Reading a nanobody interface with ClpS

A methionine on a helix of ClpS, the bacterial ATP-dependent Clp protease adapter protein, lies where two loops of the starting nanobody meet. The binder's CDR2 reaches it from the helical side of the site, while CDR3 runs past it along a target loop bearing two aspartates and a tyrosine.

Target sequence: MKPIIQATNENDDSDEDGSQGGLGTITRDKQELKEPKMYKVLLLNDDYTTMDFVVAVLESIFQKSPSDATRIMLEVHQKGSGLCGVYPKEIAEAKVTAVEFRAQEEDFPLKCIMEEV

Starting nanobody: QVQLVESGGGLVQAGDSLTLSCAASGRITSSYLMGWFRQHPGKEREFVASISLRYGATYYADSVKGRFTISRDDVKNMVYLQMNSLKPEDTAVYYCAAGRGYLRASREELYKYWGQGTQVTVSS

Modelled complex:
């Protein structure tokens, strides 16, 4: 298929041929092509969440290595908060929600927040 | 059950050093937090220091930072409090305590097990 400006040939995204696009459409989504806004995700210190639980959350939800999870947990313990990662908005929101769900399951008051970088 | 026995208290002069020991027995797991508290005459017990058995993380009350060091010996199930540059205001009964490894270690009501206490007296 060659470059006819007409609807049949001029597909913008030809290197995406494995995608679900169907028509090879040229219709550009209004997707932003710029860097997305990034958010820090933080765990906050409290009196009743265990160190073991914080490490488990960092390993499972934030996919930290055991050594990195321990280091971040110690930051929460010693400095009041620990940086878990930096993500686009939708991913940061999913991480916060996952932490809240896990904490509620165990009846821990662990708080997770996100802040625009 | 967990049993805690303190030792090493005594009378010392201001500026001296002293090491307290806490022997722990029973079902101690690495998930425990071990701590030292002290009670001055006529006052409520106050937090001194804590150590996580799994992570080795330490925490100190502001009044003892830089002078006191908490440490452990996992083989002997011992916890130590090295007290340097002792002052008369450090005079107290010192208690060893154990509880769940919570993020914040300074609240005495979170420690389930307590030793009998050992007296430290610092003379001027």
């Amino acid at each position: 298929m060659k470059p006819i400006i007409q609807a049949t040939n001029e597909n913008d995204d030809s290197d995406e041929d494995g995608s679900q696009g169907g028509l090879g459409t040229i219709t550009r989504d209004k997707q932003e092509l710029k860097e997305p806004k990034m958010y820090k995700v933080l765990l906050l210190n409290d009196d009743y969440t265990t160190m073991d639980f914080v490490v488990a959350v960092l390993e499972s939800i934030f996919q930290k290595s055991p050594s990195d999870a321990t280091r971040i947990m110690l930051e929460v313990h010693q400095k009041g908060s620990g940086l878990c990662g930096v993500y686009p908005k939708e991913i940061a929101e999913a991480k916060v929600t996952a932490v809240e769900f896990r904490a509620q399951e165990e009846d821990f008051p662990l708080k997770c927040i996100m802040e625009e970088v | 059950q967990v049993q805690l026995v303190e030792s090493g208290g005594g009378l010392v002069q201001a500026g001296d050093s002293l090491t307290l020991s806490c022997a722990a027995s029973g079902r101690i797991t690495s998930s425990y937090l071990m701590g030292w508290f002290r009670q001055h005459p006529g006052k409520e017990r106050e937090f001194v220091a804590s150590i996580s058995l799994r992570y080795g993380a330490t925490y100190y009350a502001d009044s003892v930072k830089g002078r006191f060091t908490i440490s452990r010996d996992d083989v002997k199930n011992m916890v130590y409090l090295q007290m340097n540059s002792l002052k008369p205001e450090d005079t107290a009964v010192y208690y060893c305590a154990a509880g769940r490894g919570y993020l914040r270690a300074s609240r005495e009501e979170l420690y389930k097990y307590w030793g009998q206490g050992t007296q430290v007296t610092v003379s001027s």

All structures and binding outcomes here come from computation, not measurement. Residues are numbered sequentially along each chain, without an antibody numbering scheme. Each step makes one mutation in the binder and compares the result with the running best, initially the starting nanobody.

Step 1. What does Y55K do in CDR2?

Prediction: The variant is a far poorer predicted binder. Binder Tyr55 lies against the target's helical Met51, Val55, Thr70 and Met73 and hydrogen-bonds to its Asp52. With lysine, the complex cannot be modelled reliably. A flexible, charged chain is probably a poor substitute for a ring on this largely nonpolar surface.

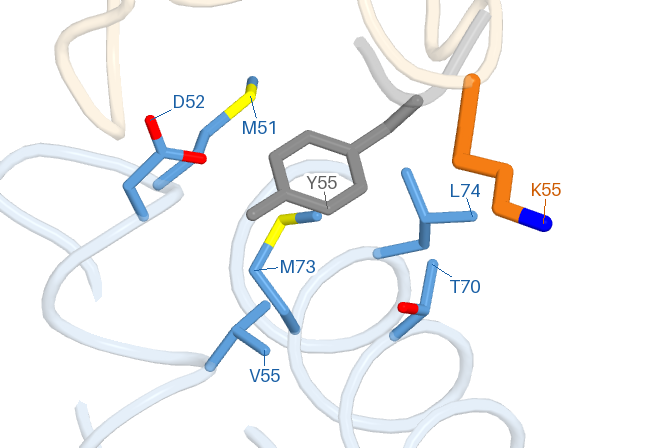
Y55K near target Met51, Asp52, Val55, Thr70, Met73 and Leu74, with the old side chain gray, the new one orange and target residues blue. These views use one predicted model apiece and draw its polar contacts as dashes; the text follows the consensus of the predictions, so the two can differ.

Step 2. How does A105G in CDR3 fare?

Prediction: The mutation is predicted to be helpful and joins the running best. Neither alanine nor glycine holds a steady contact with ClpS, but neighboring binder Arg104 now rests against target Asp46. Glycine's backbone freedom may let the loop settle more closely.

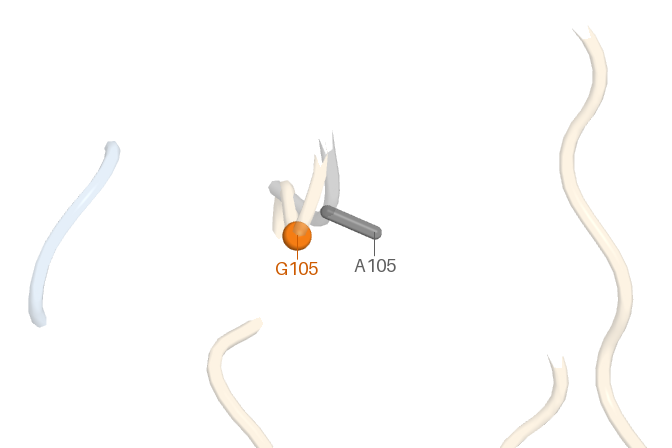
A105G, with no target residue near enough to draw.

Step 3. What follows from L33F in CDR1?

Prediction: This is a much poorer predicted binder, so leucine stays. Leucine only grazes target Met51, whereas phenylalanine presses against it. Binder Arg107 gains a hydrogen bond to target Tyr48, but binder Arg54 and Leu103 lose packing with target Asp52 and Thr49, respectively. The larger ring may crowd the binding loops.

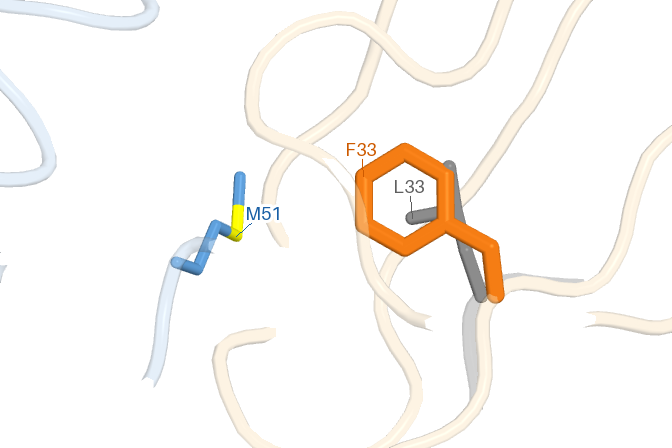
L33F beside target Met51.

Step 4. Does G101S in CDR3 change anything?

Prediction: The swap is predicted to be harmless, though without benefit, and is not kept. Both residues make a backbone hydrogen bond with the backbone of target Met51, which may explain the tolerance. Binder Arg107 gains a hydrogen bond to target Tyr48, while binder Leu103 loses packing with target Thr49.

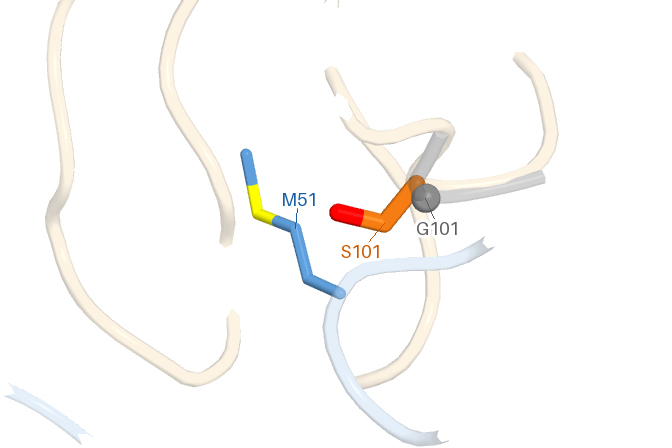
G101S beside target Met51.

Step 5. What about R100Y, also in CDR3?

Prediction: Tyrosine is predicted to be harmful here, and arginine remains. Binder Arg100 leans on target Thr50, while tyrosine finds no lasting contact. A long, flexible side chain may reach this loop residue more easily than a rigid ring.

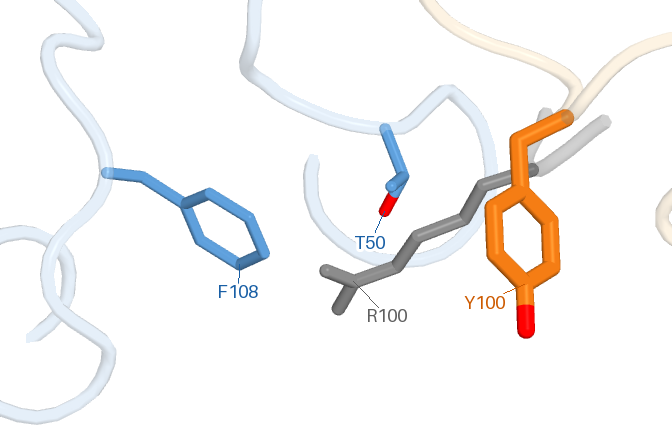
R100Y near target Thr50 and Phe108.

Step 6. How does R54L in CDR2 compare?

Prediction: It yields a poorer predicted binder and is dropped. Binder Arg54 sits against target Asp52 and forms a salt bridge with it. Leucine only brushes the aspartate and offers no charge, so the lost pairing is the likely cost.

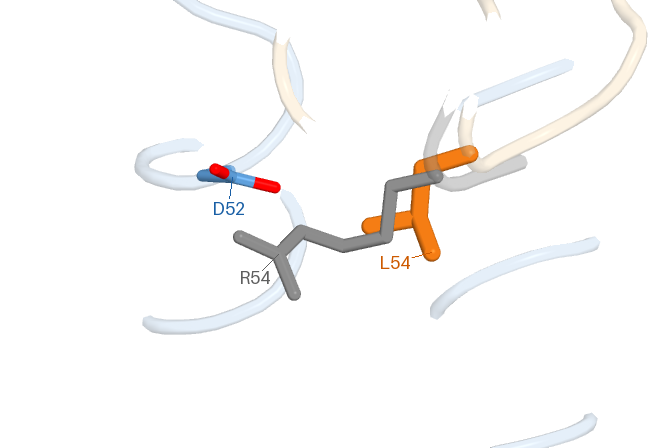
R54L beside target Asp52.

Step 7. What is the effect of S106R in CDR3?

Prediction: The variant is a better predicted binder and becomes the running best, alongside A105G. Serine has no stable contact, but arginine reaches target Asp47, packing against it and forming a salt bridge. Added positive charge plausibly suits this acidic loop.

Elsewhere, binder Ala57 and the backbone of binder Thr58 engage target His77, and binder Arg107 hydrogen-bonds to target Tyr48. Binder Arg54 loses some packing with target Asp52.

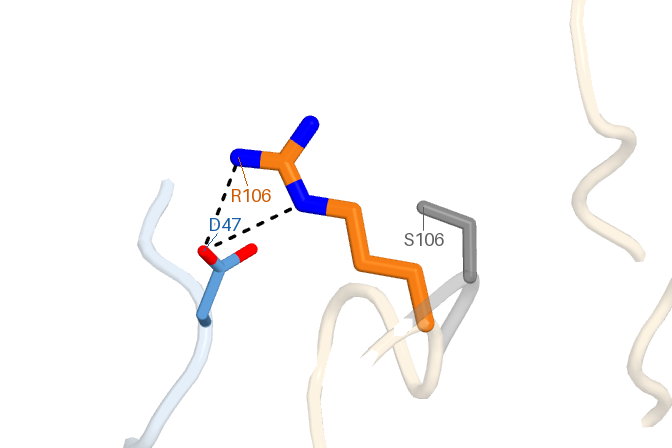
S106R beside target Asp47.

Step 8. What happens with R107I, next along CDR3?

Prediction: The change is predicted to be very harmful and is discarded. Binder Arg107 lies against target Asp47 and Tyr48, with a salt bridge to the first and a hydrogen bond to the second. Isoleucine's side chain can form neither bond, which may be why the variant has no dependable modelled placement.

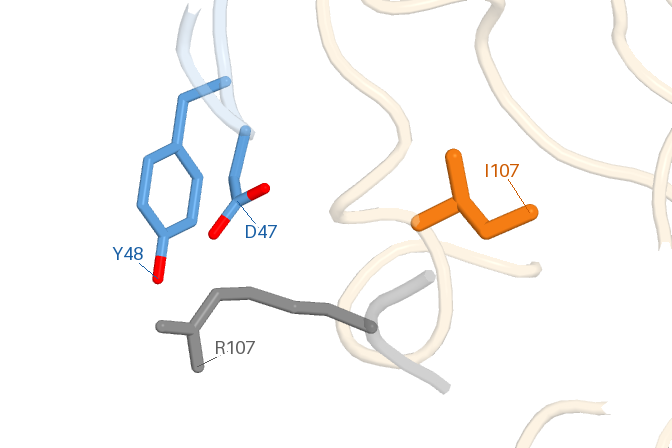
R107I laid onto the earlier design's pose, beside target Asp47 and Tyr48.

Step 9. How does Y55I fare in CDR2?

Prediction: Isoleucine makes a far poorer predicted binder, so tyrosine stays. How this variant would sit on ClpS is uncertain. Being hydrophobic is apparently insufficient: a short, branched side chain probably cannot span the target surface from Met51 to Met73 as the ring does.

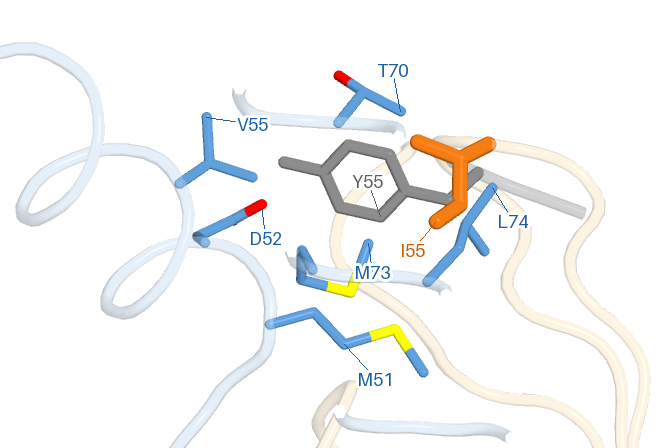
Y55I near target Met51, Asp52, Val55, Thr70, Met73 and Leu74.

Step 10. And Y55F at the same position?

Prediction: It is predicted to be harmful, though less so than lysine or isoleucine, and is not kept. Phenylalanine preserves the contacts with target Met51, Val55, Thr70 and Met73 but loses the hydrogen bond to target Asp52. Since only the hydroxyl is removed, the comparison suggests that the ring secures the fit and the hydroxyl adds to it.

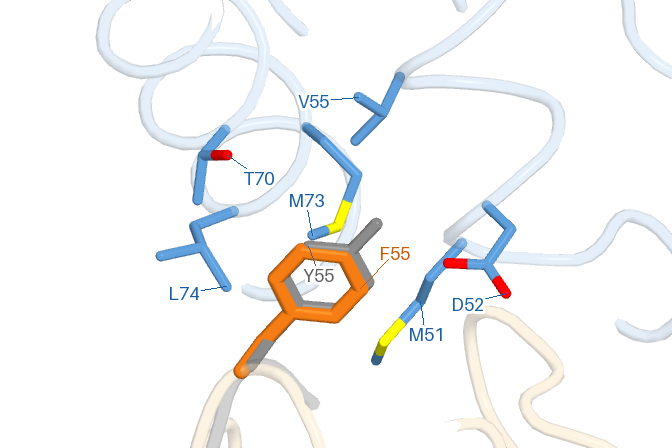
Y55F near target Met51, Asp52, Val55, Thr70, Met73 and Leu74.

Step 11. What does Y102F do in CDR3?

Prediction: Predicted binding is about the same, and the running best keeps tyrosine. Either ring rests against target Tyr48 and Thr50. This hydroxyl has no observed hydrogen bond with ClpS in the model, so removing it presumably costs little.

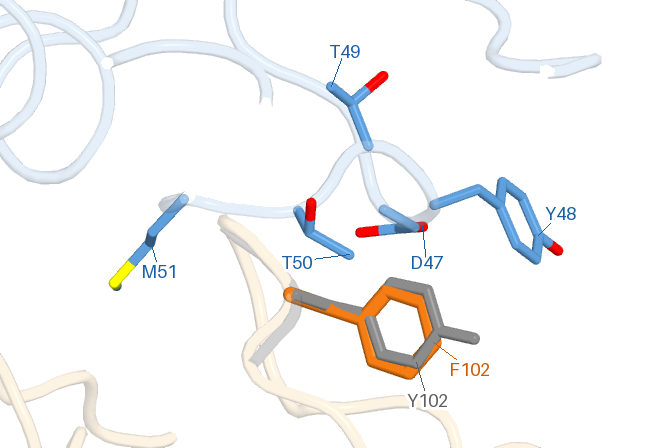
Y102F beside the target stretch from Asp47 to Met51.

Step 12. What comes of L103G in CDR3?

Prediction: The mutation is predicted to be harmless, but brings no gain and is set aside. Binder Leu103 nestles among target Asn45, Thr49, Met51, Val54, Met73 and Val76, and its backbone hydrogen-bonds to target Thr49 and His77. Of these contacts, glycine retains only the backbone bond to Thr49.

Other residues shift. Binder Leu33 meets target Met51, and binder Thr58 trades target His77 for Gln78. Binder Arg104 bonds to the target's His77 backbone while losing packing with its Asp46 and Asp47. These changes may compensate, but the contacts do not really explain why so much packing is dispensable.

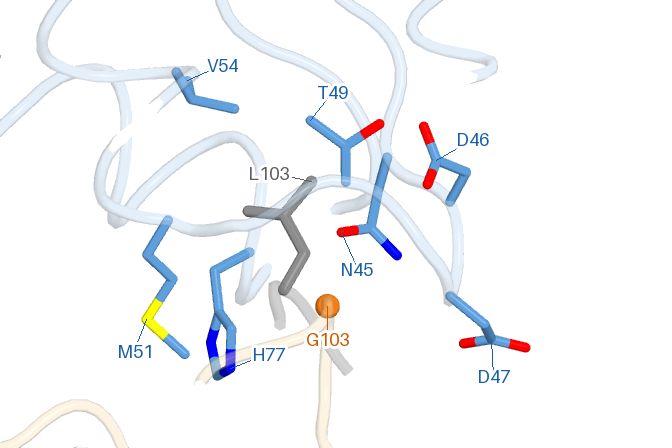
L103G among target Asn45, Thr49, Met51, Val54 and His77.

Step 13. How does R104N in CDR3 turn out?

Prediction: The result is a poorer predicted binder, and arginine is retained. Binder Arg104 runs along target Asn45, Asp46 and Asp47, forming a salt bridge with the last. The shorter, neutral asparagine manages only a hydrogen bond to Asp47. Binder Arg106 also loses its salt bridge, and binder Ala57 and Thr58 let go of target His77, suggesting that Arg104 helps position the wider interface.

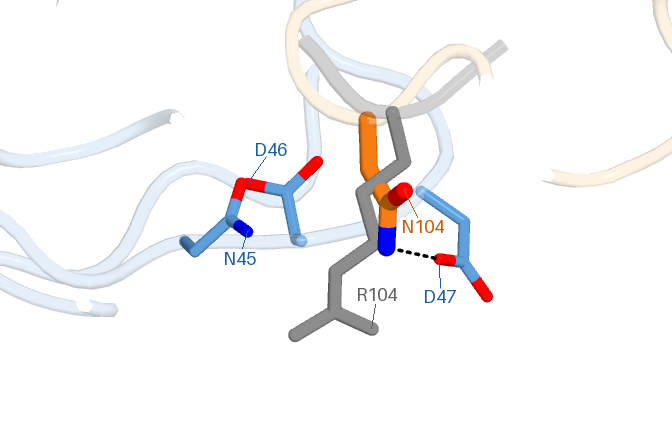
R104N beside target Asn45, Asp46 and Asp47.

Step 14. What does L103R do in CDR3?

Prediction: Arginine is predicted to be strongly harmful and is not adopted. It forms a salt bridge with target Asp46 and hydrogen bonds to target Asn45 and the target's Leu44 backbone, but gives up leucine's contacts with target Met73, Val76 and His77. Binder Arg104 loses its hold on target Asp46 and Asp47, salt bridge included. As glycine is tolerated, the trouble is probably a long, charged chain intruding on a partly nonpolar pocket and displacing its neighbor.

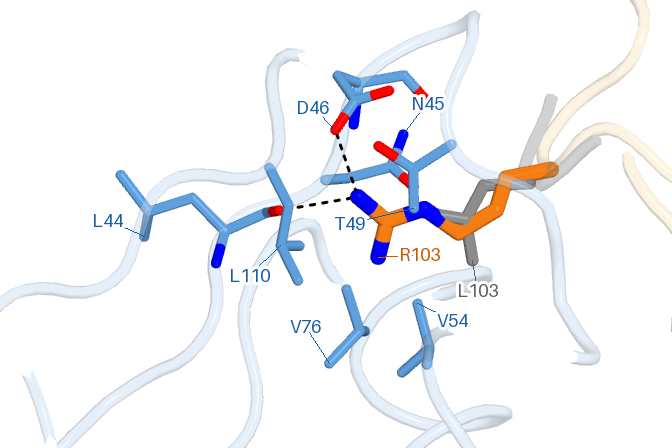
L103R near target Leu44, Asn45, Asp46, Thr49, Val54 and Val76.

Step 15. What is the outcome of Y55L in CDR2?

Prediction: Leucine gives a much poorer predicted binder and is left out. The model offers no trustworthy arrangement to replace tyrosine's contacts with the target helices. Among the replacements tried here, only phenylalanine preserves a well-defined complex, pointing to a need for a flat aromatic ring.

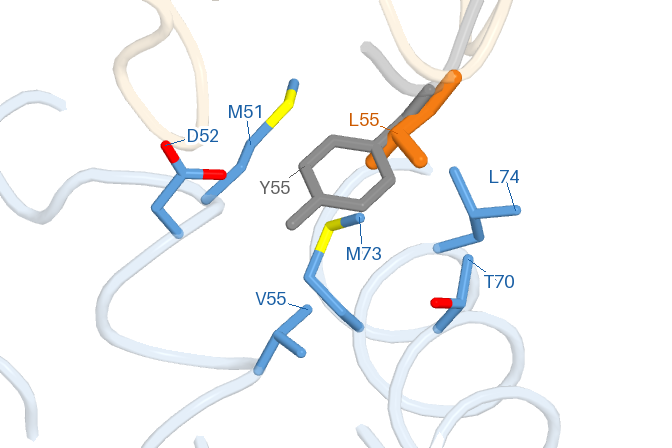
Y55L near target Met51, Asp52, Val55, Thr70, Met73 and Leu74.

Step 16. How does L33A in CDR1 compare?

Prediction: This variant is a far better predicted binder and becomes the running best. Neither residue touches ClpS consistently in these designs, so the effect appears indirect. Binder Tyr102 gains contact with target Thr49 and binder Glu109 hydrogen-bonds to target Tyr48, while binder Leu103 parts from target Met51. Together with L33F, this suggests that less bulk here leaves CDR3 room to settle.

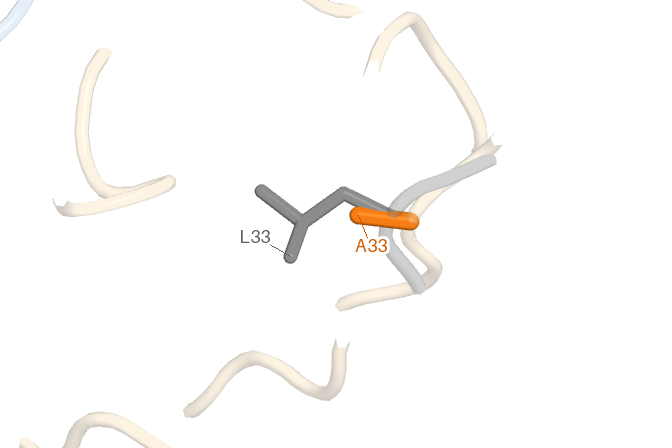
L33A, with no target residue close enough to show.

Step 17. What does Y59F do in CDR2?

Prediction: It is predicted to be harmless, with no advantage, so tyrosine stays. Both rings lie against target His77, suggesting that this contact does not depend on the hydroxyl.

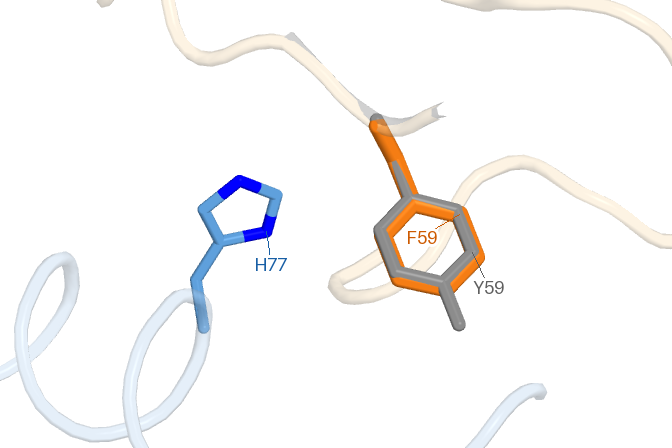
Y59F beside target His77.

The best design overall carries L33A/A105G/S106R. It is a far better predicted binder than the starting nanobody, and its interface is modelled with confidence.

Final nanobody: QVQLVESGGGLVQAGDSLTLSCAASGRITSSYAMGWFRQHPGKEREFVASISLRYGATYYADSVKGRFTISRDDVKNMVYLQMNSLKPEDTAVYYCAAGRGYLRGRREELYKYWGQGTQVTVSS

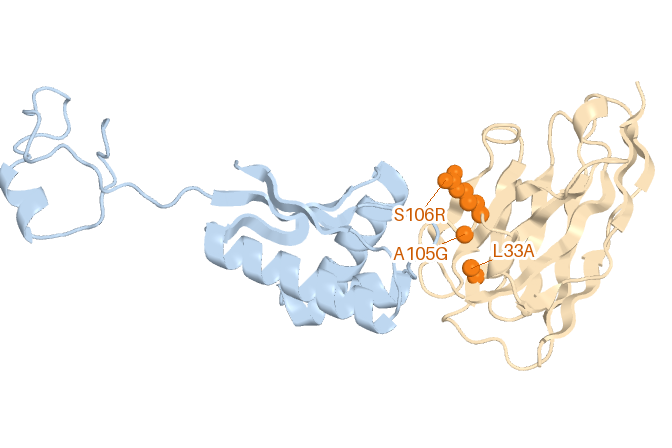
The whole final complex, with the target pale blue, the binder pale orange and side chains that differ from the start as orange spheres.

On the helical side of ClpS, the predictions favor tyrosine at binder position 55, its ring covering the surface around target Met51 and Met73 and its hydroxyl reaching target Asp52. Arginine at binder position 54 pairs with that same aspartate. Along the target loop, they favor arginines at binder positions 104, 106 and 107 around target Asp47 and Tyr48, and at binder position 100 against target Thr50.

Binder positions 59 and 102 accept either tyrosine or phenylalanine. Positions 101 and 103 supply backbone hydrogen bonds, with the first accepting glycine or serine and the second leucine or glycine. Small residues are favored just off the interface, namely alanine at binder position 33 and glycine at 105.

The predictions argue against added bulk at binder position 33, a nonaromatic residue at 55, arginine in the pocket at 103, and neutral replacements for the arginines facing the target's aspartates.